Q: The target is a bacterial TfoX/Sxy family DNA transformation protein.

Target sequence: MKQSELTQFRNIGKTVAKRLASINIKTFDDLAKVGSATAYQMLSADTGQRLPVCYYLYSLEGALQDRHWDDFSEEEKYQLRVAAGVVS

Starting nanobody, numbered sequentially along the chain: EVQLVESGGRLVRTGGSLRLSCAASGFTDDIDFFGWFRQAPGKEREVVAAIILDIGSIWHADSVKGRFTISRDNAKNTVYLQMNSLKPEDTAVYYCAAIRYSASRRRNTQYWGQGTQVTVSS

Modelled complex:
Amino acid sequence: MKQSELTQFRNIGKTVAKRLASINIKTFDDLAKVGSATAYQMLSADTGQRLPVCYYLYSLEGALQDRHWDDFSEEEKYQLRVAAGVVS
Amino acid sequence: EVQLVESGGRLVRTGGSLRLSCAASGFTDDIDFFGWFRQAPGKEREVVAAIILDIGSIWHADSVKGRFTISRDNAKNTVYLQMNSLKPEDTAVYYCAAIRYSASRRRNTQYWGQGTQVTVSS
């Protein structure tokens, strides 16, 4: 039984944490070394569909920066979408 | 500063094999991630394989699993993508990427190569 998990960080719930674990992203350091944009792309590739950017992309970056996922400016959100290859 | 140079892309037939190389130079001691991405005409760029260096984790996208293998020669600072059983849908520009994470600044820096074209014909 696991205790300490990514769910202890801002914006990351059990569903997202479980999907990250399936690609061996289990700790904050794992996520930080991959980055939010790349982690988002890996999760999207494994599900075969584009994942919602607010629930995944902004939430992962928020966890890394200790910011609420909706606390990013429009320009910051645009930069994240560009990095993740989802500009529209 | 890290520089990445891809090589090995060319025209191959369906069912063929190809190995891509990515030579990394500069300050590479702190790289945390290497990955191969591809972009086909009219499509978004997608990640196909990755190595997370700290934990040694290797990941392949489901679309290439069993056909593509990422590997690394640490002594040469070179990352490879072995591509077998190639299909026309694998046609794309293939990019090598590296990520350095600074724990003190809590930021990553991404480095990208210029890409190498792979074309798979019928």

A: All structures and outcomes here are computed, not measured.

Q: Can I order the nanobody with W59Y without expecting to lose binding?

A: No, predicted binding drops sharply. In CDR2, W59 lies against target I23, M42, A45 and D46 and hydrogen bonds to D46. With tyrosine, the binder has no reliable placement. The new ring may put its hydroxyl somewhere unfavorable on this partly nonpolar patch.

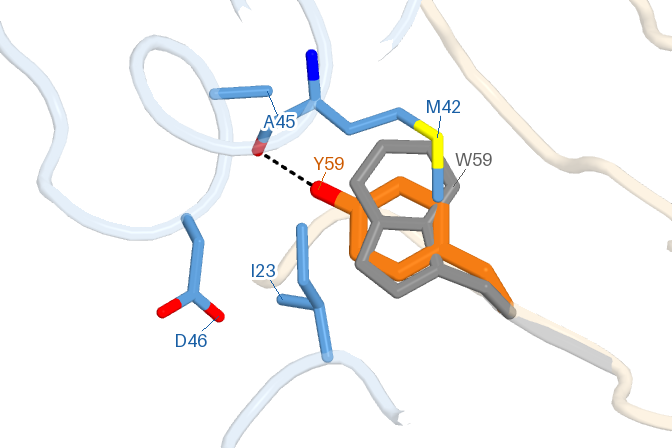
W59Y, with the old side chain in gray, the new one in orange, and target I23, M42, A45 and D46 in blue. These views use one predicted model apiece and draw its polar contacts as dashes; only those that persist from model to model count as bonds in the text.

Q: How should N108S rank against the template, meaning the best design so far?

A: Level with it in predicted binding, so the template stays. Asparagine and serine at this CDR3 position both hydrogen bond to the backbone of target A32, which suggests either small polar side chain serves.

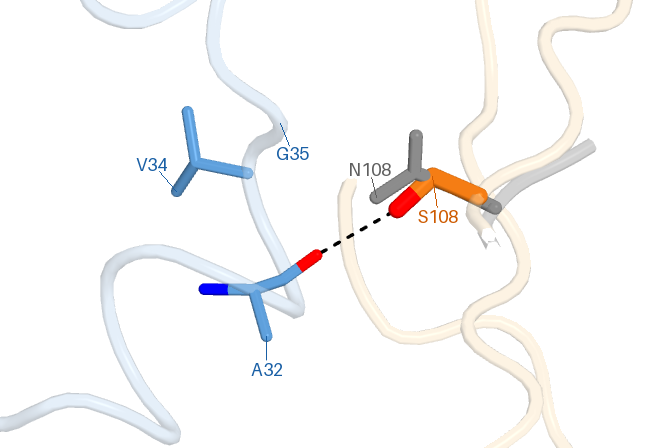
N108S beside target A32, V34 and G35.

Q: Had the binder carried S57T, would it be expected to hold the target more firmly?

A: No, about as firmly in the prediction, and serine stays. This CDR2 residue trades a hydrogen bond to target N24 for packing against it. Threonine's extra methyl group may make that an even exchange.

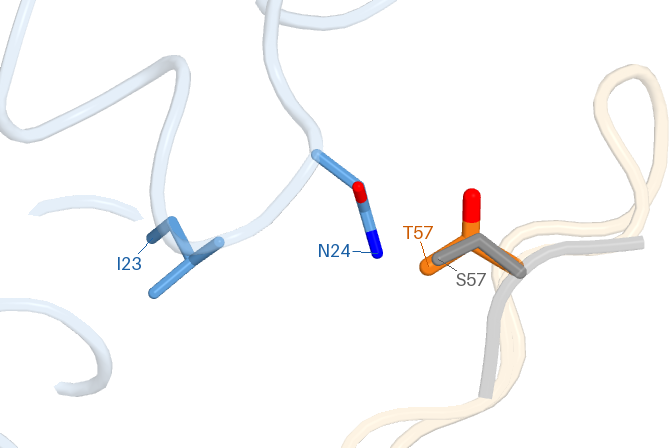
S57T beside target I23 and N24.

Q: Does the I52L mutant lose predicted affinity?

A: No, it is predicted to gain affinity and becomes the template. Both side chains touch target V34 from CDR2, so the contacts don't explain the gain. Leucine branches farther from the backbone and may fit more comfortably.

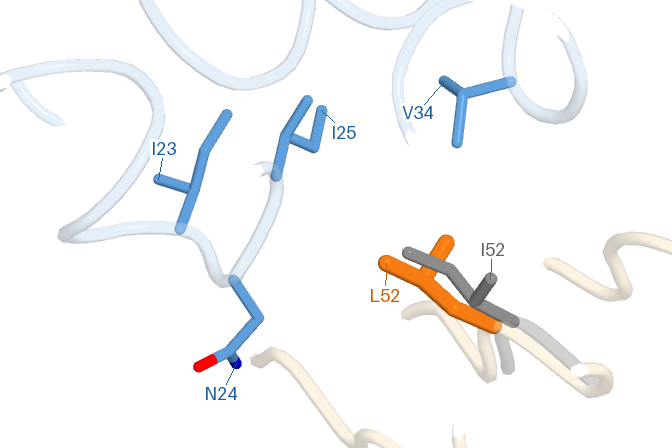
I52L with target I23, N24, I25 and V34.

Q: If F33H were the only difference from the template, would modelled binding remain the same?

A: No, it is predicted to fall steeply. The binder's F33, in CDR1, rests on target T38, while the mutant finds no dependable binding position. Histidine keeps a ring but is much more polar, which probably suits this spot poorly.

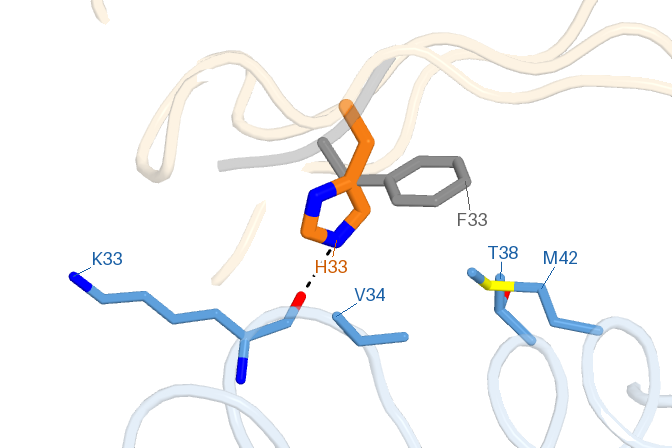
F33H among target K33, V34, T38 and M42.

Q: Is a mutant with F33L and Y101W expected to bind worse?

A: No, predicted binding is about equal, and neither mutation is kept. Binder residue 33 shifts from target T38 to V34. In CDR3, W101 retains tyrosine's contacts with target A32 and K33 and also reaches F28 and L64. Elsewhere, binder F37 and R45 pick up target Q41, while binder S57 loses target N24. The broader contact brings no net benefit, though one mutation could be offsetting the other.

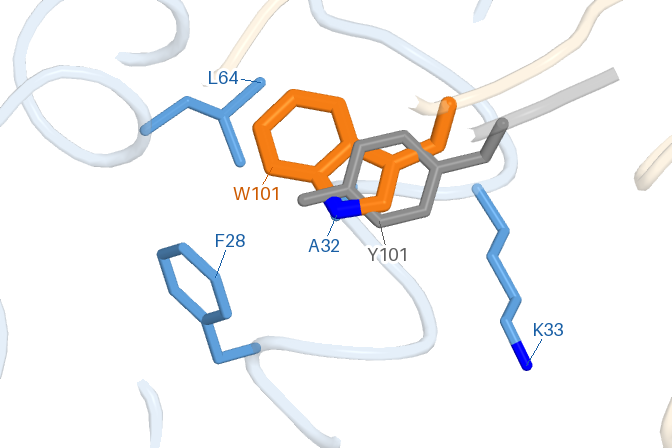
Y101W with target F28, A32, K33 and L64.

Q: Can I order Q110D and expect binding to hold up?

A: No, binding is predicted to drop a long way. Q110 in CDR3 hydrogen bonds to target T38 in the template, and the mutant cannot be placed with confidence. Aspartate is shorter and negatively charged, so it may fall short of that partner or pay a price for shedding water.

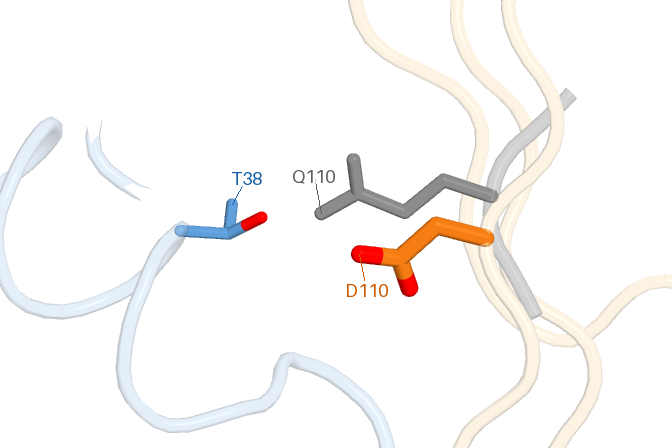
Q110D next to target T38.

Q: Where should L52I together with D54R rank against the template?

A: Far below it in predicted binding. In the template, L52 touches target V34, and D54 forms a salt bridge with target K33 despite lying near the target's negative D30. The mutant yields no trustworthy complex. Arginine could repel that lysine, but L52I also undoes an earlier gain, so the blame may be shared.

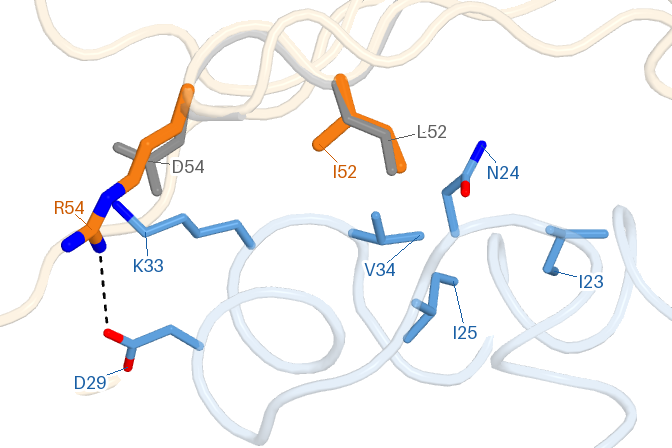
L52I and D54R with target I23, N24, I25, D29, K33 and V34.

Q: With F33W, would the modelled binder hold on more firmly?

A: No, much less firmly by prediction. Phenylalanine's contact with target T38 gives way to an uncertain placement of the whole binder. Tryptophan's double ring is plausibly too bulky for the space against this target helix.

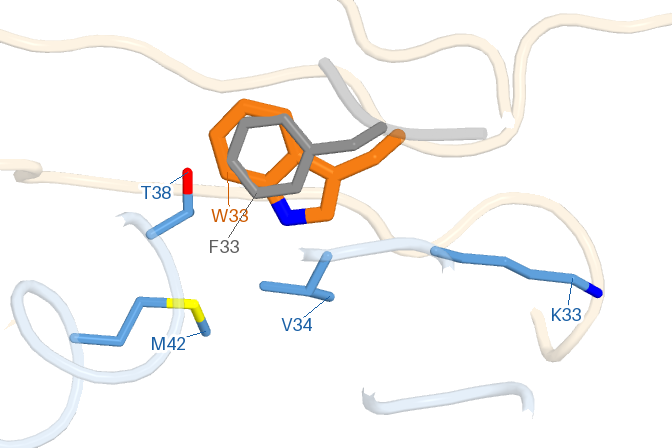
F33W among target K33, V34, T38 and M42.

Q: Does D32Y cost any predicted affinity?

A: No, predicted affinity rises, and this mutant becomes the template. Both residues lie against target K33 from CDR1, but a tyrosine ring may cover the lysine's long hydrocarbon stem better than aspartate can. Nearby, binder F33 gains contact with target V34 as binder L52 loses it.

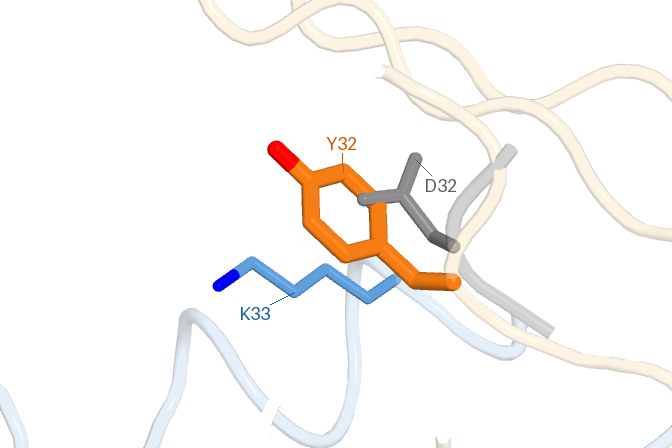
D32Y next to target K33.

Q: If Y32D and I99L were the only differences, would predicted binding stay the same?

A: No, it is expected to decrease. Binder residue 32 still touches target K33, and L99 in CDR3 meets target V34 and T38 just as isoleucine does. Binder N108 moves its hydrogen bond from the backbone of target A32 to that of V34. Giving up the helpful tyrosine could account for the decline, so leucine's own effect is unclear.

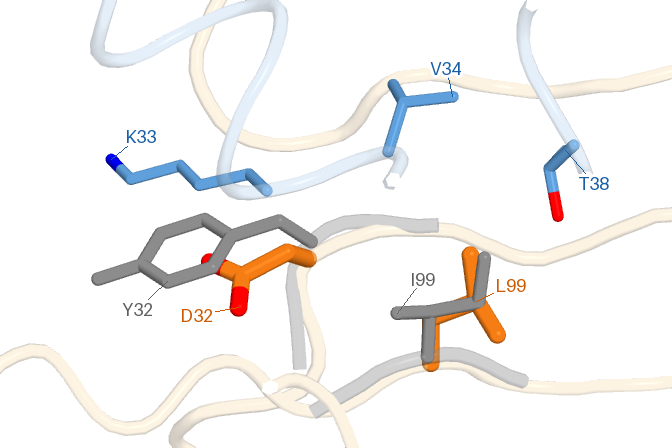
I99L and Y32D with target K33, V34 and T38.

Q: Is the mutant with F33V and W59L predicted to bind worse?

A: No, it is predicted to bind better, and both mutations enter the template. V33 keeps phenylalanine's contacts with target V34 and T38. L59 still touches target M42 and D46 but gives up I23, A45 and the hydrogen bond to D46.

In the binder's framework, E44 now leans on target R50, V47 reaches target A45, and R45 makes a main-chain hydrogen bond with target G85. Binder D62 also escapes the like charge of target D46. The smaller side chains may let the framework settle closer, though neither mutation can be credited alone.

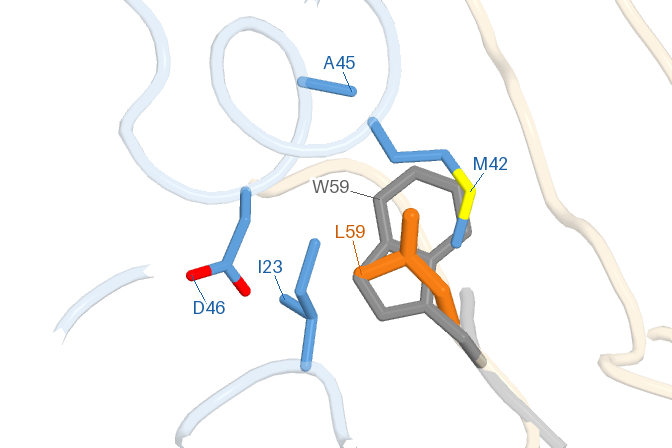
W59L with target I23, M42, A45 and D46.

Q: Can I order V33A without expecting weaker binding?

A: No, predicted binding falls heavily. Valine touches target V34 and T38, whereas alanine makes no lasting contact. Binder R45 also loses its hydrogen bonds to the backbone of target A83 and G85. New contacts, such as binder I99 with target V34, do not compensate. A lone methyl group seems too small to fill this site.

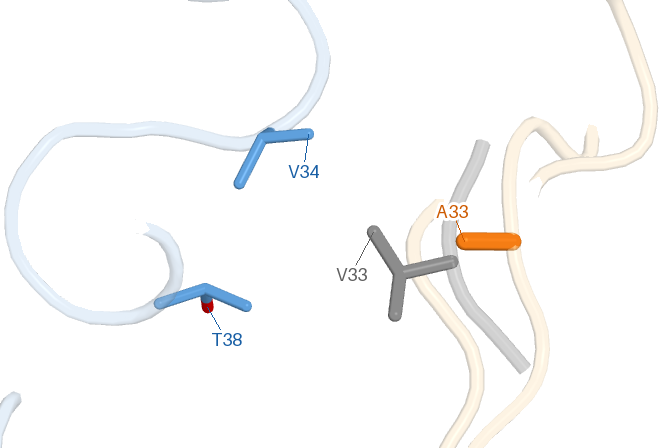
V33A beside target V34 and T38.

Q: How should Y32A with I99T rank against the template?

A: Far below it in computed binding. The binder's A32 still touches target K33, with much less surface to offer. T99 hydrogen bonds to target T38 in place of isoleucine's packing, and binder R45 lets go of target G85. Lost nonpolar surface is a plausible cause at either position, but the two effects cannot be separated.

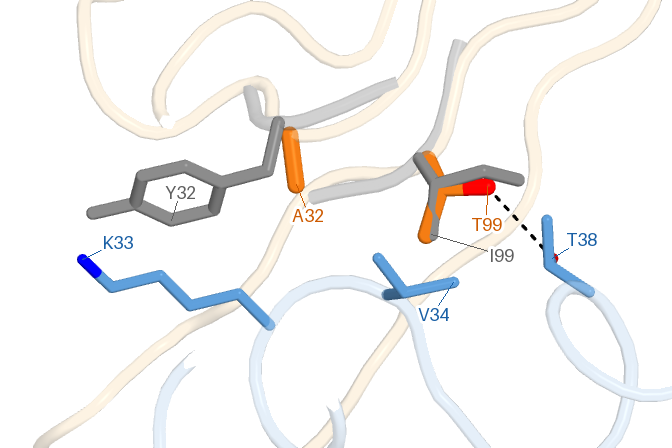
I99T and Y32A with target K33, V34 and T38.

Q: Had the binder carried N108R, would its predicted grip be firmer?

A: No, it is predicted to be weaker. Asparagine hydrogen bonds to the backbone of target A32 and K33. Arginine keeps only the A32 bond and rests against target G35. Binder V33 loses target T38, and binder R45 loses target G85, suggesting that the long side chain nudges the binder out of position.

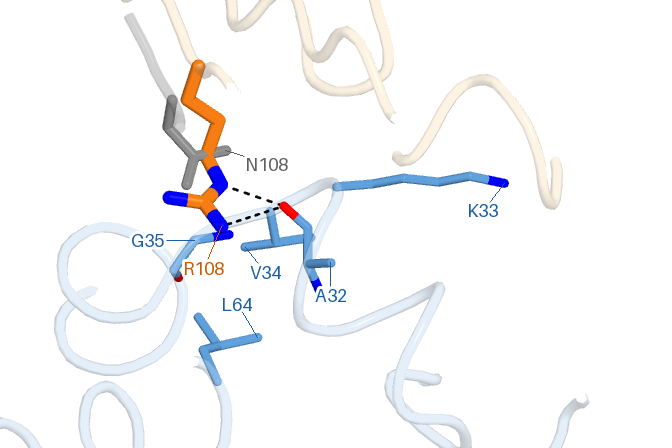
N108R with target A32, K33, V34, G35 and L64.

Q: Does combining I99D and Y101R lower the expected affinity?

A: Yes, the predicted loss is large. In the template, I99 covers target T38 and Y101 lies over target A32 and K33, while the mutant has no convincing bound arrangement. Aspartate may bury a charge, and arginine may repel the target lysine. Either or both could be responsible.

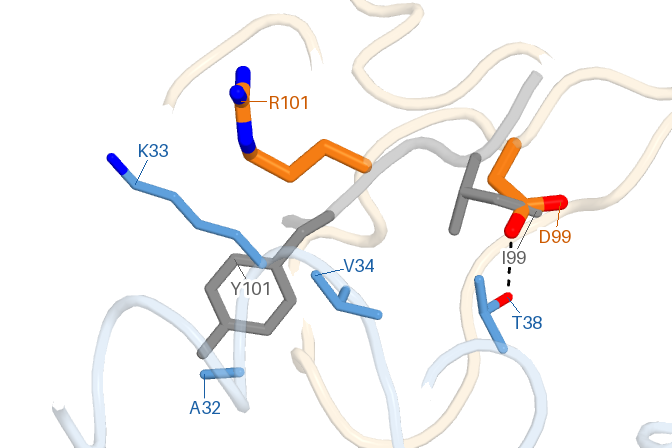
I99D and Y101R with target A32, K33, V34 and T38.

Q: If only V33Y and S57E differed from the template, would modelled binding be unchanged?

A: No, it is predicted to decrease greatly. The template's V33 sits against target V34 and T38 and its S57 against target N24, but the mutant's placement is unresolved. Tyrosine may crowd the site, as tryptophan seems to, although the longer, charged glutamate could also contribute.

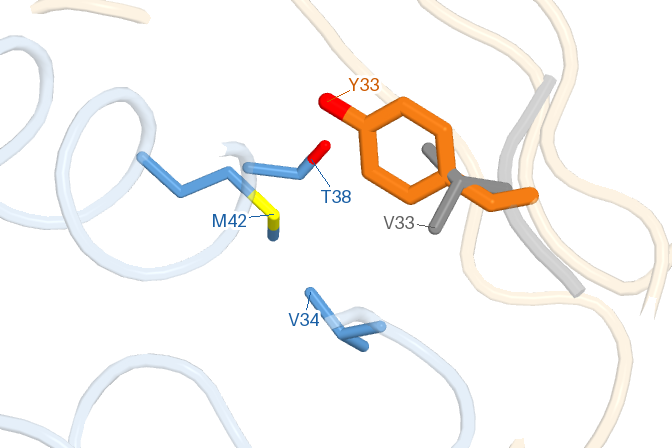
V33Y, laid onto the earlier design's pose, with target V34, T38 and M42.

Q: Which design ranks best overall?

A: The one carrying D32Y, F33V, I52L and W59L. Its predicted binding is far better than the starting nanobody's, and its interface is modelled with confidence.

Its sequence: EVQLVESGGRLVRTGGSLRLSCAASGFTDDIYVFGWFRQAPGKEREVVAAILLDIGSILHADSVKGRFTISRDNAKNTVYLQMNSLKPEDTAVYYCAAIRYSASRRRNTQYWGQGTQVTVSS

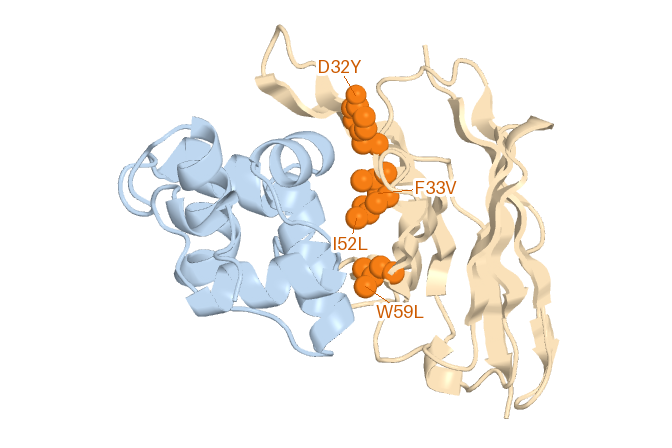
The whole final complex, with the target in pale blue, the binder in pale orange and the side chains that differ from the start as orange spheres.

Q: What does this target want from a binder?

A: The predictions favor medium-sized nonpolar side chains against target V34, T38 and M42. In the best design, binder V33, L52, L59 and I99 supply them, helped by framework V47. Binder position 33 looks particularly selective: phenylalanine is accommodated, as are valine and leucine alongside their partner mutations, but alanine, histidine and tryptophan fare badly.

Around target A32 and K33, the favored binder has aromatic rings at 32 and 101, an aspartate at 54 to pair with the lysine, and a small hydrogen-bonding residue at 108 to meet the target backbone. The framework extends the modelled interface, with salt bridges from binder E44 to target R50 and binder K65 to target D46, and hydrogen bonds from binder R45 to the backbone of target A83 and G85. No mutant tests those framework residues directly.

On the binder, the predictions argue against tyrosine at 59, arginine at 108 and aspartate at 110. Arginine at 54 or 101, a polar or charged residue at 99, alanine at 32, tyrosine at 33 and glutamate at 57 also look risky, though that evidence comes only from paired mutations.